# Tuning a helical minibinder against a cupin

The starting design is an 81-residue helical minibinder, and its target is a cupin from Alphaproteobacteria. All structures and binding outcomes here are computed rather than measured.

Target sequence: MLIHADLTRRATSHAATSTWTASPSGGVERRMLDRIGGEIARATTIVRFAPGSAFPSHGHGGGEEYFVLQGDFVDQEGSHKVGSYVRNPPGSQHAPSAPEGATIFVKLSQFQPGDLQALSIDTTQAEAPSNDKRAAVRSLPLHAYGKETVRIETWEPGVEIDNWGHGGLEVLVLEGDFIEGQELFVVHSWLRLPPSEPFVARAGMNGARLLVKSGHLVEAETGPEVRGDRECIVAA

Starting binder: RKLREVFDRAFRDIVRYFRINGGKDEYVLKTRVGFYVMEYAERYERALKELDPGVTEEEVEEYLEEAYDELLRRMRELLAQ

Predicted starting complex, target first:
């Protein structure tokens, strides 16, 4: 299955024009953002879990990175509430459940070789510092490995962004909105840009709060080969 | 000097992060230093190219690794106080 599979091309998705598709697992629905592969895939997906969903313990051969958008997502390490950022590296194992339902933004099989640190961050309990580079933008660091960085950005109303040399960029809107290339991005809109294309945007009247990943596409002609555990594919 | 200015900006941002959020975990320290090095990587590359227009991408990466190591060293000293 190939969805926005050419990583050298701009890709977008908006909740209002997207459809939820049923997963083979009962009680799981998918809004697929990008995908290279079938059951074992390099995938970026928004996944919605019905209340009472639970899955047997399984491993992630290619790793799993996610952010909780709604509800509580429970695993063996505990409950991850809205605003939790979690990395489960290749070879990790967990048994997820969503007793009251949950919605997560998940990236499967996209870990850099050697990036093996498991982590869980409650982004609601950390503050984005001001910085000298961009006074109207606050950045809360979440992760970095090599050229790859992950952060929450908070943009003041009307701020203009002109970011060159990002090495590949992915943005998920958590709050507010922005315009890029005359396209409006609202809550749960997603944008992916190749390294060659600058990010030029303007925040709306209420600003924006964004989950941002950059630097992860510098070596992608077609993306890394997908390696994964068959057991974990059903959930994402 | 532009290289020092970029380094000093990155250092201030790292210090600011830890002043607000705390923590001494080695993973957090390494990833936050790495994060801010990458935040300033383009400015650092531009400053290097002004000094030596023939600088290669491999050489730029070497200089970024050196900046990372020095920023990490200074942060370890600061947090140990």
């Amino acid at each position: 299955m190939l969805i926005h599979a050419d990583l050298t091309r701009r890709a977008t998705s908006h909740a209002a024009t997207s459809t939820w598709t049923a997963s083979p697992s009962g009680g799981v629905e998918r809004r697929m953002l990008d995908r290279i592969g079938g059951e074992i895939a390099r995938a970026t997906t928004i996944v919605r879990f019905a209340p009472g969903s639970a899955f047997p313990s399984h491993g992630h051969g290619g790793g799993e990175e996610y952010f909780v958008l709604q509800g509580d997502f429970v695993d063996q390490e505990g409950s991850h509430k809205v605003g939790s950022y979690v990395r489960n590296p290749p070879g990790s194992q967990h048994a997820p459940s969503a007793p009251e339902g949950a919605t997560i933004f998940v990236k499967l099989s996209q870990f850099q070789p050697g990036d093996l640190q498991a982590l869980s961050i409650d982004t609601t309990q950390a503050e984005a510092p001001s910085n000298d580079k961009r006074a109207a933008v606050r950045s809360l660091p979440l992760h970095a490995y090599g050229k790859e960085t992950v952060r929450i950005e908070t943009w003041e109303p009307g701020v203009e962004i002109d970011n060159w040399g990002h090495g590949g960029l992915e943005v998920l809107v958590l709050e507010g909105d922005f315009i890029e290339g005359q396209e409006l991005f609202v809550v749960h809109s997603w944008l992916r840009l190749p390294p060659s294309e600058p990010f030029v945007a303007r925040a709306g009247m209420n600003g924006a709060r964004l989950l941002v990943k950059s630097g992860h596409l510098v070596e992608a002609e077609t993306g890394p080969e997908v390696r994964g555990d068959r057991e974990c594919i059903v959930a994402a | 000097r532009k290289l020092r200015e970029v380094f000093d900006r990155a250092f201030r941002d790292i210090v600011r992060y830890f002043r607000i959020n705390g923590g001494k975990d080695e993973y957090v320290l390494k990833t936050r230093v790495g994060f801010y090095v990458m935040e300033y990587a383009e400015r650092y590359e531009r400053a290097l190219k002004e000094l030596d227009p023939g600088v290669t991408e491999e050489e730029v990466e070497e200089y970024l690794e050196e900046a990372y190591d020095e920023l990490l060293r200074r942060m370890r000293e600061l947090l140990a106080q």

The binder's first helix lies along a target loop, where its Arg12 and Arg16 form salt bridges with target Asp132. The second helix crosses the target's strands around Pro141, His143 and Thr149, and the third reaches target Lys147. Every residue numbered above 100 belongs to the target, and all others named here belong to the binder.

## Helix 2 and the target's lysines

The first candidate, G34A, adds a methyl group to a helix 2 glycine that only grazes target Ala144. In this variant, predicted recognition of the target is intact. Ala34 makes the same glancing contact, so the methyl seems to add little, and the starting design is retained.

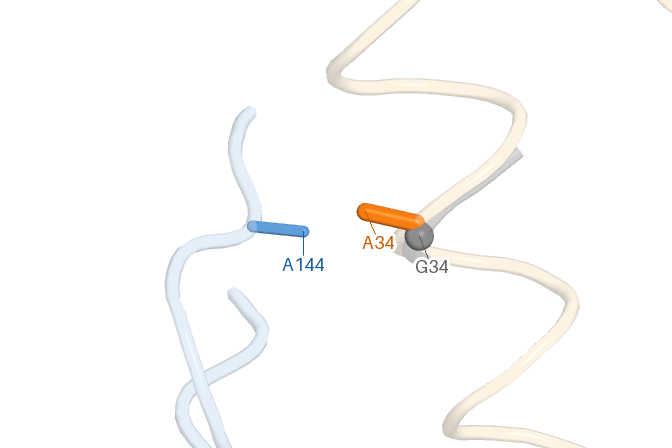
G34A beside target Ala144, with the old side chain in gray, the new one in orange and target residues in blue. Throughout, dashed lines are the polar contacts of just the one model drawn; the text counts only contacts that most of the models share.

Farther along helix 2, E42D shortens a glutamate that brushes target Trp164. With this substitution, the binder is predicted to hold the target more tightly. Asp42 forms a salt bridge with target Lys133, suggesting that the shorter side chain places the same charge more usefully. E42D is carried forward.

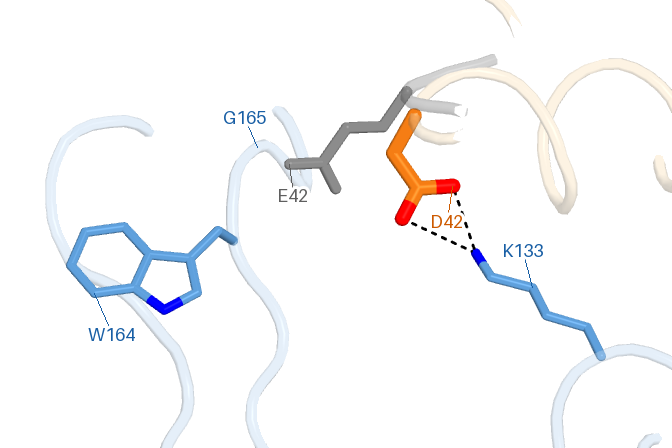
E42D with target Lys133, Trp164 and Gly165.

R43D/E61D alters two helices. Arg43, on helix 2, lies against target Lys133 and hydrogen-bonds to its backbone, while Glu61, on helix 3, rests on target Lys147 in a salt bridge. Against the best design so far, this candidate wins on predicted affinity. Asp43 now pairs with Lys133, and Asp61 keeps the bridge to Lys147. Replacing a positive charge beside a lysine is a plausible benefit, though this comparison cannot separate the substitutions. Both are kept.

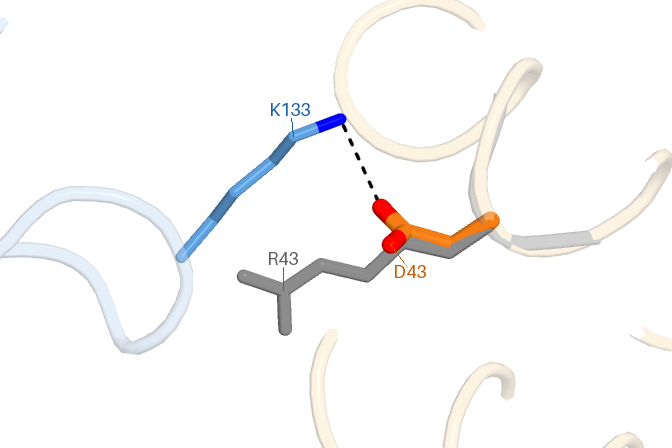
R43D beside target Lys133.

## Around Pro141 and the neighboring loop

Y17V puts a small branched side chain on helix 1, in place of a tyrosine that rests against target Pro129 and Pro141. The variant is expected to bind the target about as well. Val17 still touches both prolines, so a smaller nonpolar group may suffice. Elsewhere, binder Thr31 gains contact with target His143 and Ala144, while Arg32 leaves Pro141. Tyr17 stays.

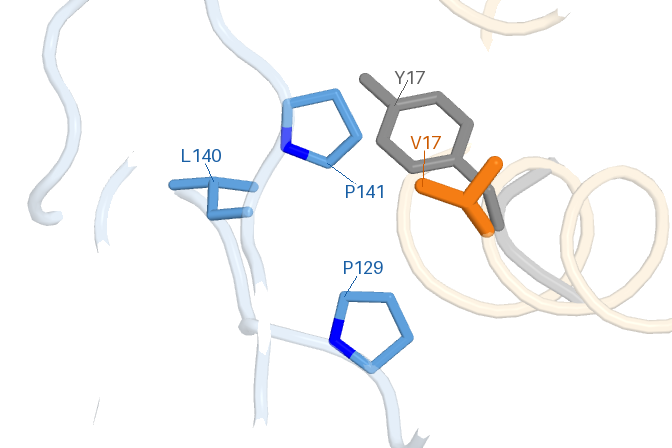
Y17V with target Pro129, Leu140 and Pro141.

F35E introduces an acid on helix 2, where phenylalanine sits against target Pro141, Thr149 and Arg151. Compared with the best design so far, it produces far looser predicted binding. The variant cannot be placed reliably on the target, so its contacts are unknown. A carboxylate probably cannot replace the ring's broad nonpolar surface, even with an arginine nearby, and Phe35 is retained.

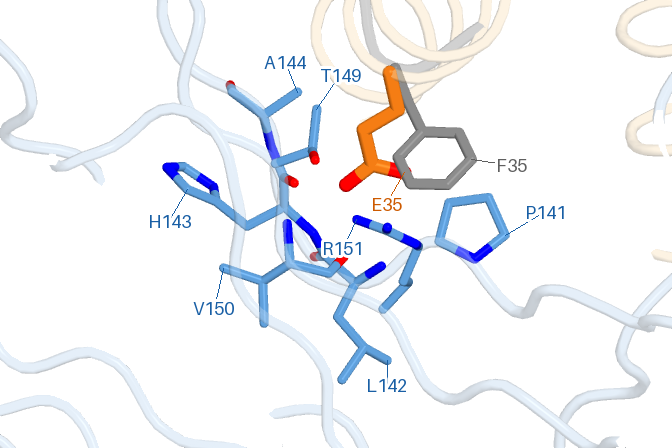
F35E laid onto the earlier design's pose, near target Pro141, Thr149 and Arg151.

E39I replaces a helix 2 glutamate that has a salt bridge with target Arg134 and a backbone hydrogen bond to Lys133. In this variant, modelled recognition of the target is far poorer, and no dependable binding arrangement emerges. Isoleucine cannot pair with arginine and would bring hydrocarbon into a charged patch, either of which could explain the loss. Glu39 stays.

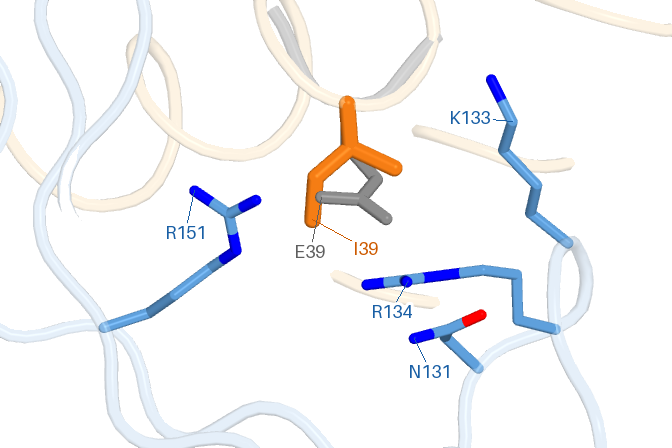
E39I overlaid on the earlier design's pose, with target Asn131, Lys133, Arg134 and Arg151.

F35I exchanges the ring lying against target Pro141, Thr149 and Arg151 for a branched aliphatic group. This binder is predicted to hold the target far more loosely. Ile35 keeps Pro141 and Thr149 and adds His143 and Ala144, but no longer reaches Arg151. Binder Thr31 also picks up Ala144, and Arg32 hydrogen-bonds to the backbone of Pro141. These additions do not compensate, which suggests that the position needs the ring's reach or flat shape as well as its hydrophobicity. The substitution is dropped.

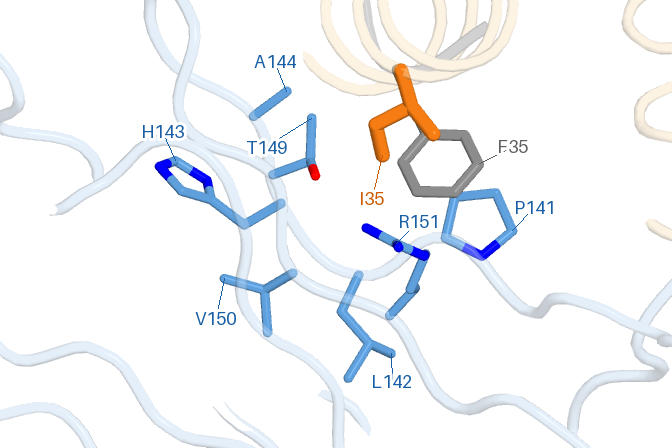
F35I among target Pro141, His143, Ala144, Thr149 and Arg151.

## Helices 1 and 2 around Asp132 and Lys133

V15A trims a helix 1 valine that has no lasting contact with the target. Against the best design so far, the variant ties on predicted affinity. Ala15 does not engage the target either, which probably explains the tie. Val15 remains.

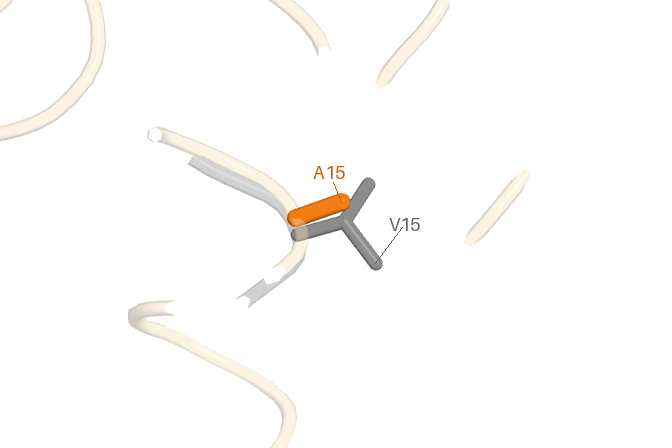
V15A, with no target residue near enough to be drawn.

D13R/F35V combines a charge reversal on helix 1 with a smaller side chain on helix 2. Asp13 hydrogen-bonds to the backbone of target Asp132, close to that residue's own negative charge, and Phe35 covers Pro141, Thr149 and Arg151. The candidate is predicted to bind the target far worse, and its placement is too uncertain for contacts to be read. Losing the ring would fit the results of F35E and F35I, but the effect of D13R alone is unknown. Neither is adopted.

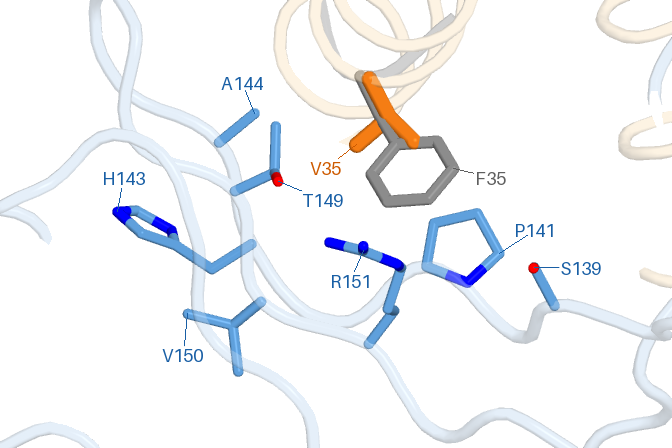
F35V superimposed on the earlier design's pose, near target Ser139, Pro141, Thr149 and Arg151.

D43F swaps the aspartate paired with target Lys133 for an uncharged ring. Compared with the best design so far, it produces equivalent computed binding. Phe43 leans against the lysine, while new hydrogen bonds join binder Arg9 to the backbone of target Asp132 and Glu39 to Asn131. These contacts may offset the missing salt bridge, and an acid is apparently not essential here. Asp43 is retained.

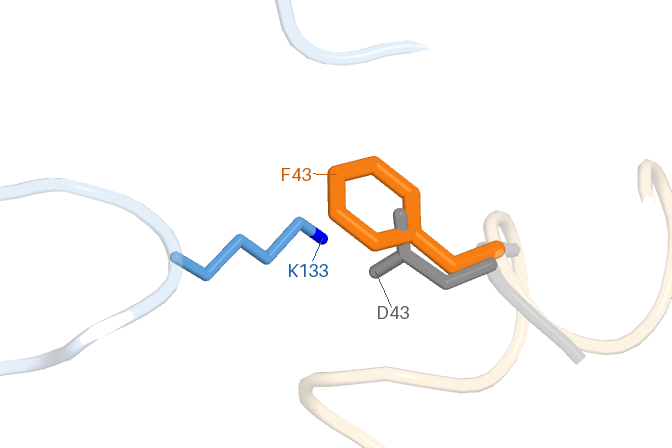
D43F next to target Lys133.

R12L/Y17F changes two helix 1 residues: the arginine paired with target Asp132 and the tyrosine touching Pro129 and Pro141. In this variant, predicted recognition of the target is poorer. Phe17 keeps both prolines, whereas Leu12 makes no persistent contact. The lost salt bridge is the likelier cause, since position 17 tolerates valine, but neither substitution is tested alone. The pair is set aside.

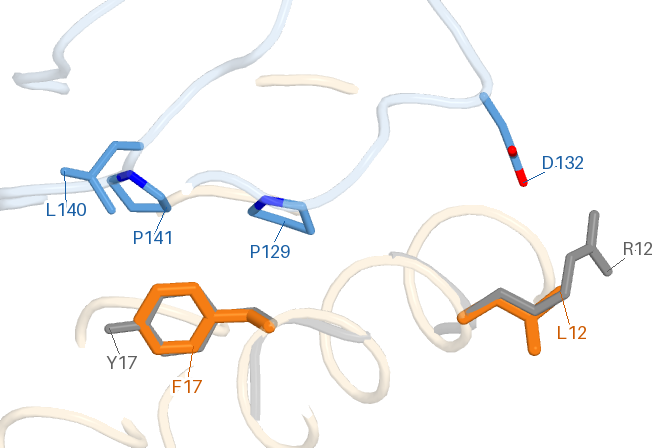
R12L/Y17F with target Pro129, Asp132 and Pro141.

R12V/Y27M replaces the same arginine together with a helix 2 tyrosine, which contacts target Gln117, Leu119 and His143 and hydrogen-bonds to that histidine. The resulting binder is expected to hold the target more loosely. Val12 has no stable partner, and Met27 retains only Gln117. Binder Asp13 and Tyr40 also lose their hydrogen bonds to the target backbone at Asp132 and Lys133, respectively. Both candidates lacking Arg12 fall behind, which points to its salt bridge, although Y27M may contribute. Neither substitution is kept.

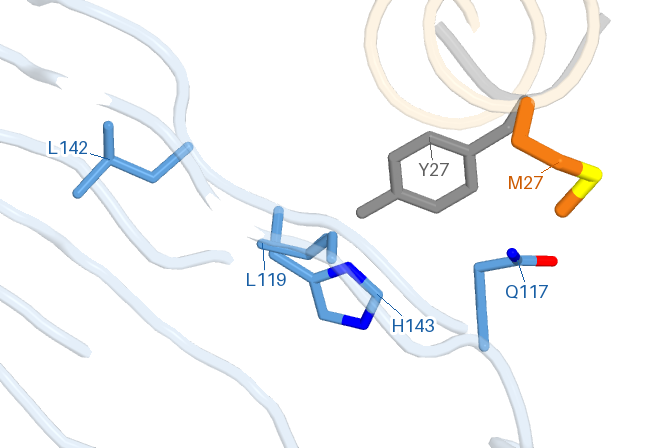
Y27M with target Gln117, Leu119, Leu142 and His143.

## The stretch from Pro141 to Lys147

R32V replaces a long, charged helix 2 side chain that touches target Pro141. Against the best design so far, the variant wins on modelled affinity. Val32 still meets the proline, and binder Thr31 joins it there as Tyr36 loses that contact. Tyr27 gains a hydrogen bond to the backbone of target Leu142, and Asn21 reaches Ala126. A compact nonpolar group probably suits the proline ring and may let neighboring residues settle closer. R32V is carried forward.

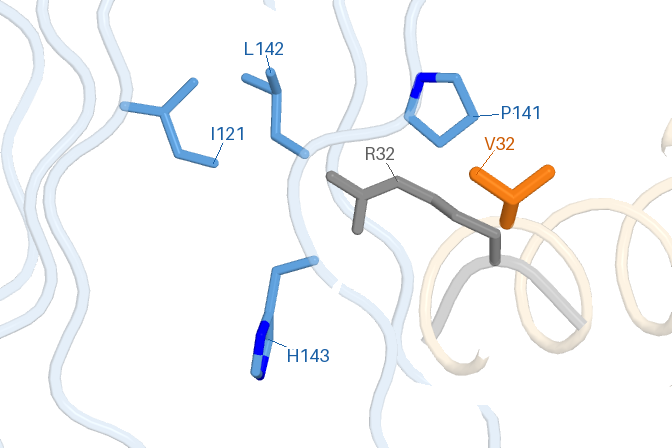
R32V with target Ile121, Pro141, Leu142 and His143.

R4Q/G34R alters a helix 1 arginine with no regular target partner and the glycine that skims target Ala144 and Thr149. The variant is predicted to bind the target about as well. Gln4 stays out of contact, while Arg34 lies along Ala144, Tyr145 and Gly146. Meanwhile, binder Asn21 loses Ala126, and Thr31 loses Pro141 and Leu142, so gains and losses may cancel. The best design so far is unchanged.

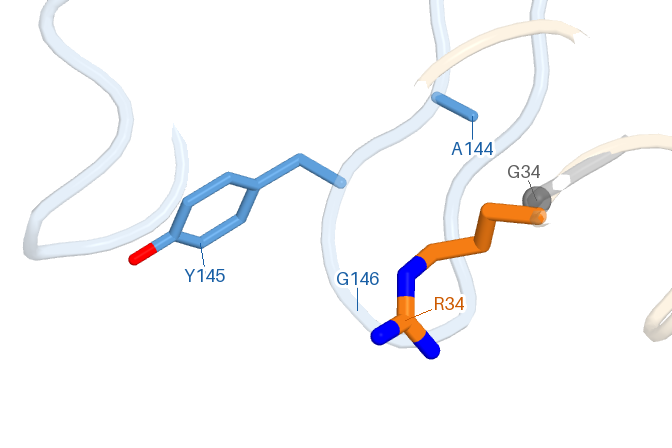
G34R alongside target Ala144, Tyr145 and Gly146.

Y27H puts a smaller ring in place of the tyrosine that contacts target Gln117, Leu119 and His143 and hydrogen-bonds to both His143 and the Leu142 backbone. Compared with the best design so far, it produces equivalent predicted binding. His27 keeps Gln117 and Leu119 but neither hydrogen bond, and binder Tyr36 parts from Asn131. The contacts do not explain why these losses cost so little, though the hydrogen bonds appear dispensable. Tyr27 stays.

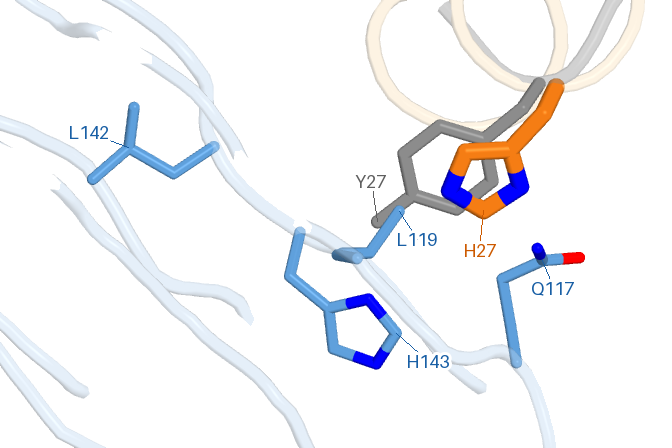
Y27H near target Gln117, Leu119, Leu142 and His143.

D61E restores the original glutamate on helix 3, where aspartate pairs with target Lys147. In this variant, computed recognition of the target is intact. Glu61 keeps the salt bridge and also rests against the lysine, so either acid seems to serve. This hints that the gain from R43D/E61D comes mainly from position 43, although the comparison now includes Val32. Asp61 is retained.

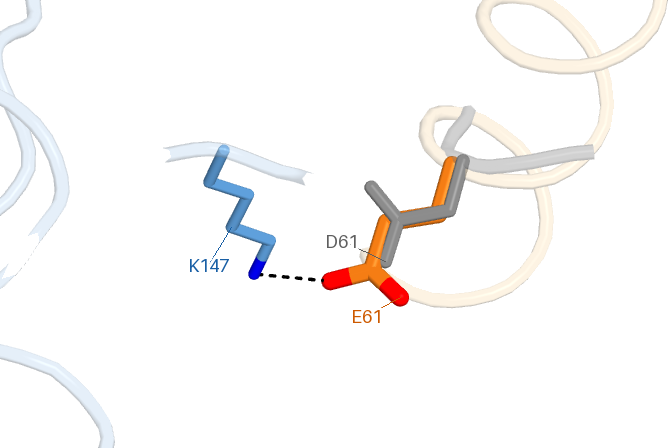
D61E beside target Lys147.

## The whole interface

The best design overall is R32V/E42D/R43D/E61D. It is predicted to bind far better than the starting design, and its interface is modelled with confidence.

Final binder: RKLREVFDRAFRDIVRYFRINGGKDEYVLKTVVGFYVMEYADDYERALKELDPGVTEEEVDEYLEEAYDELLRRMRELLAQ

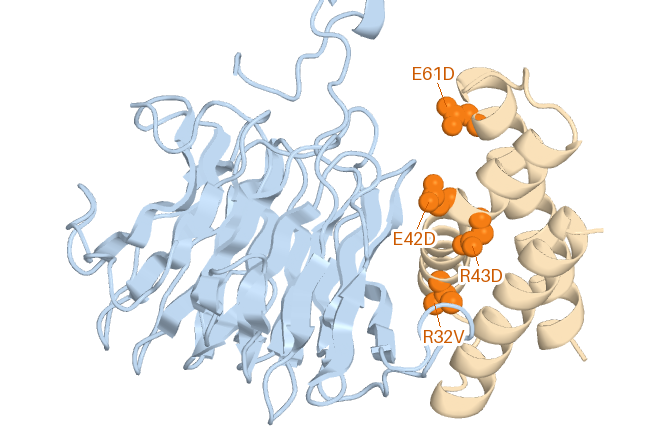
The final complex, with the target in pale blue, the binder in pale orange and the side chains that differ from the start as orange spheres.

The predictions favor an interface built around binder Phe35 and Glu39: an aromatic ring over target Pro141, Thr149 and Arg151, and an acid facing Arg134. They also favor compact, nonpolar valine over arginine at position 32, and aspartate over glutamate at 42. In the final model, Asp42 hydrogen-bonds to target His166 instead of pairing with Lys133, so its benefit may not depend on a single partner. Arg12 appears worth keeping opposite Asp132, although that evidence comes only from paired substitutions.

Other positions allow more choice. Position 43 accepts aspartate or phenylalanine, 61 either acid, 17 tyrosine or valine, and 27 tyrosine or histidine, while the substitutions tried at 4, 15 and 34 make little difference. The predictions argue most strongly against an acidic or smaller branched side chain at 35 and against trading the acid at 39 for isoleucine. More tentatively, they discourage an arginine at 43, beside the target's Lys133.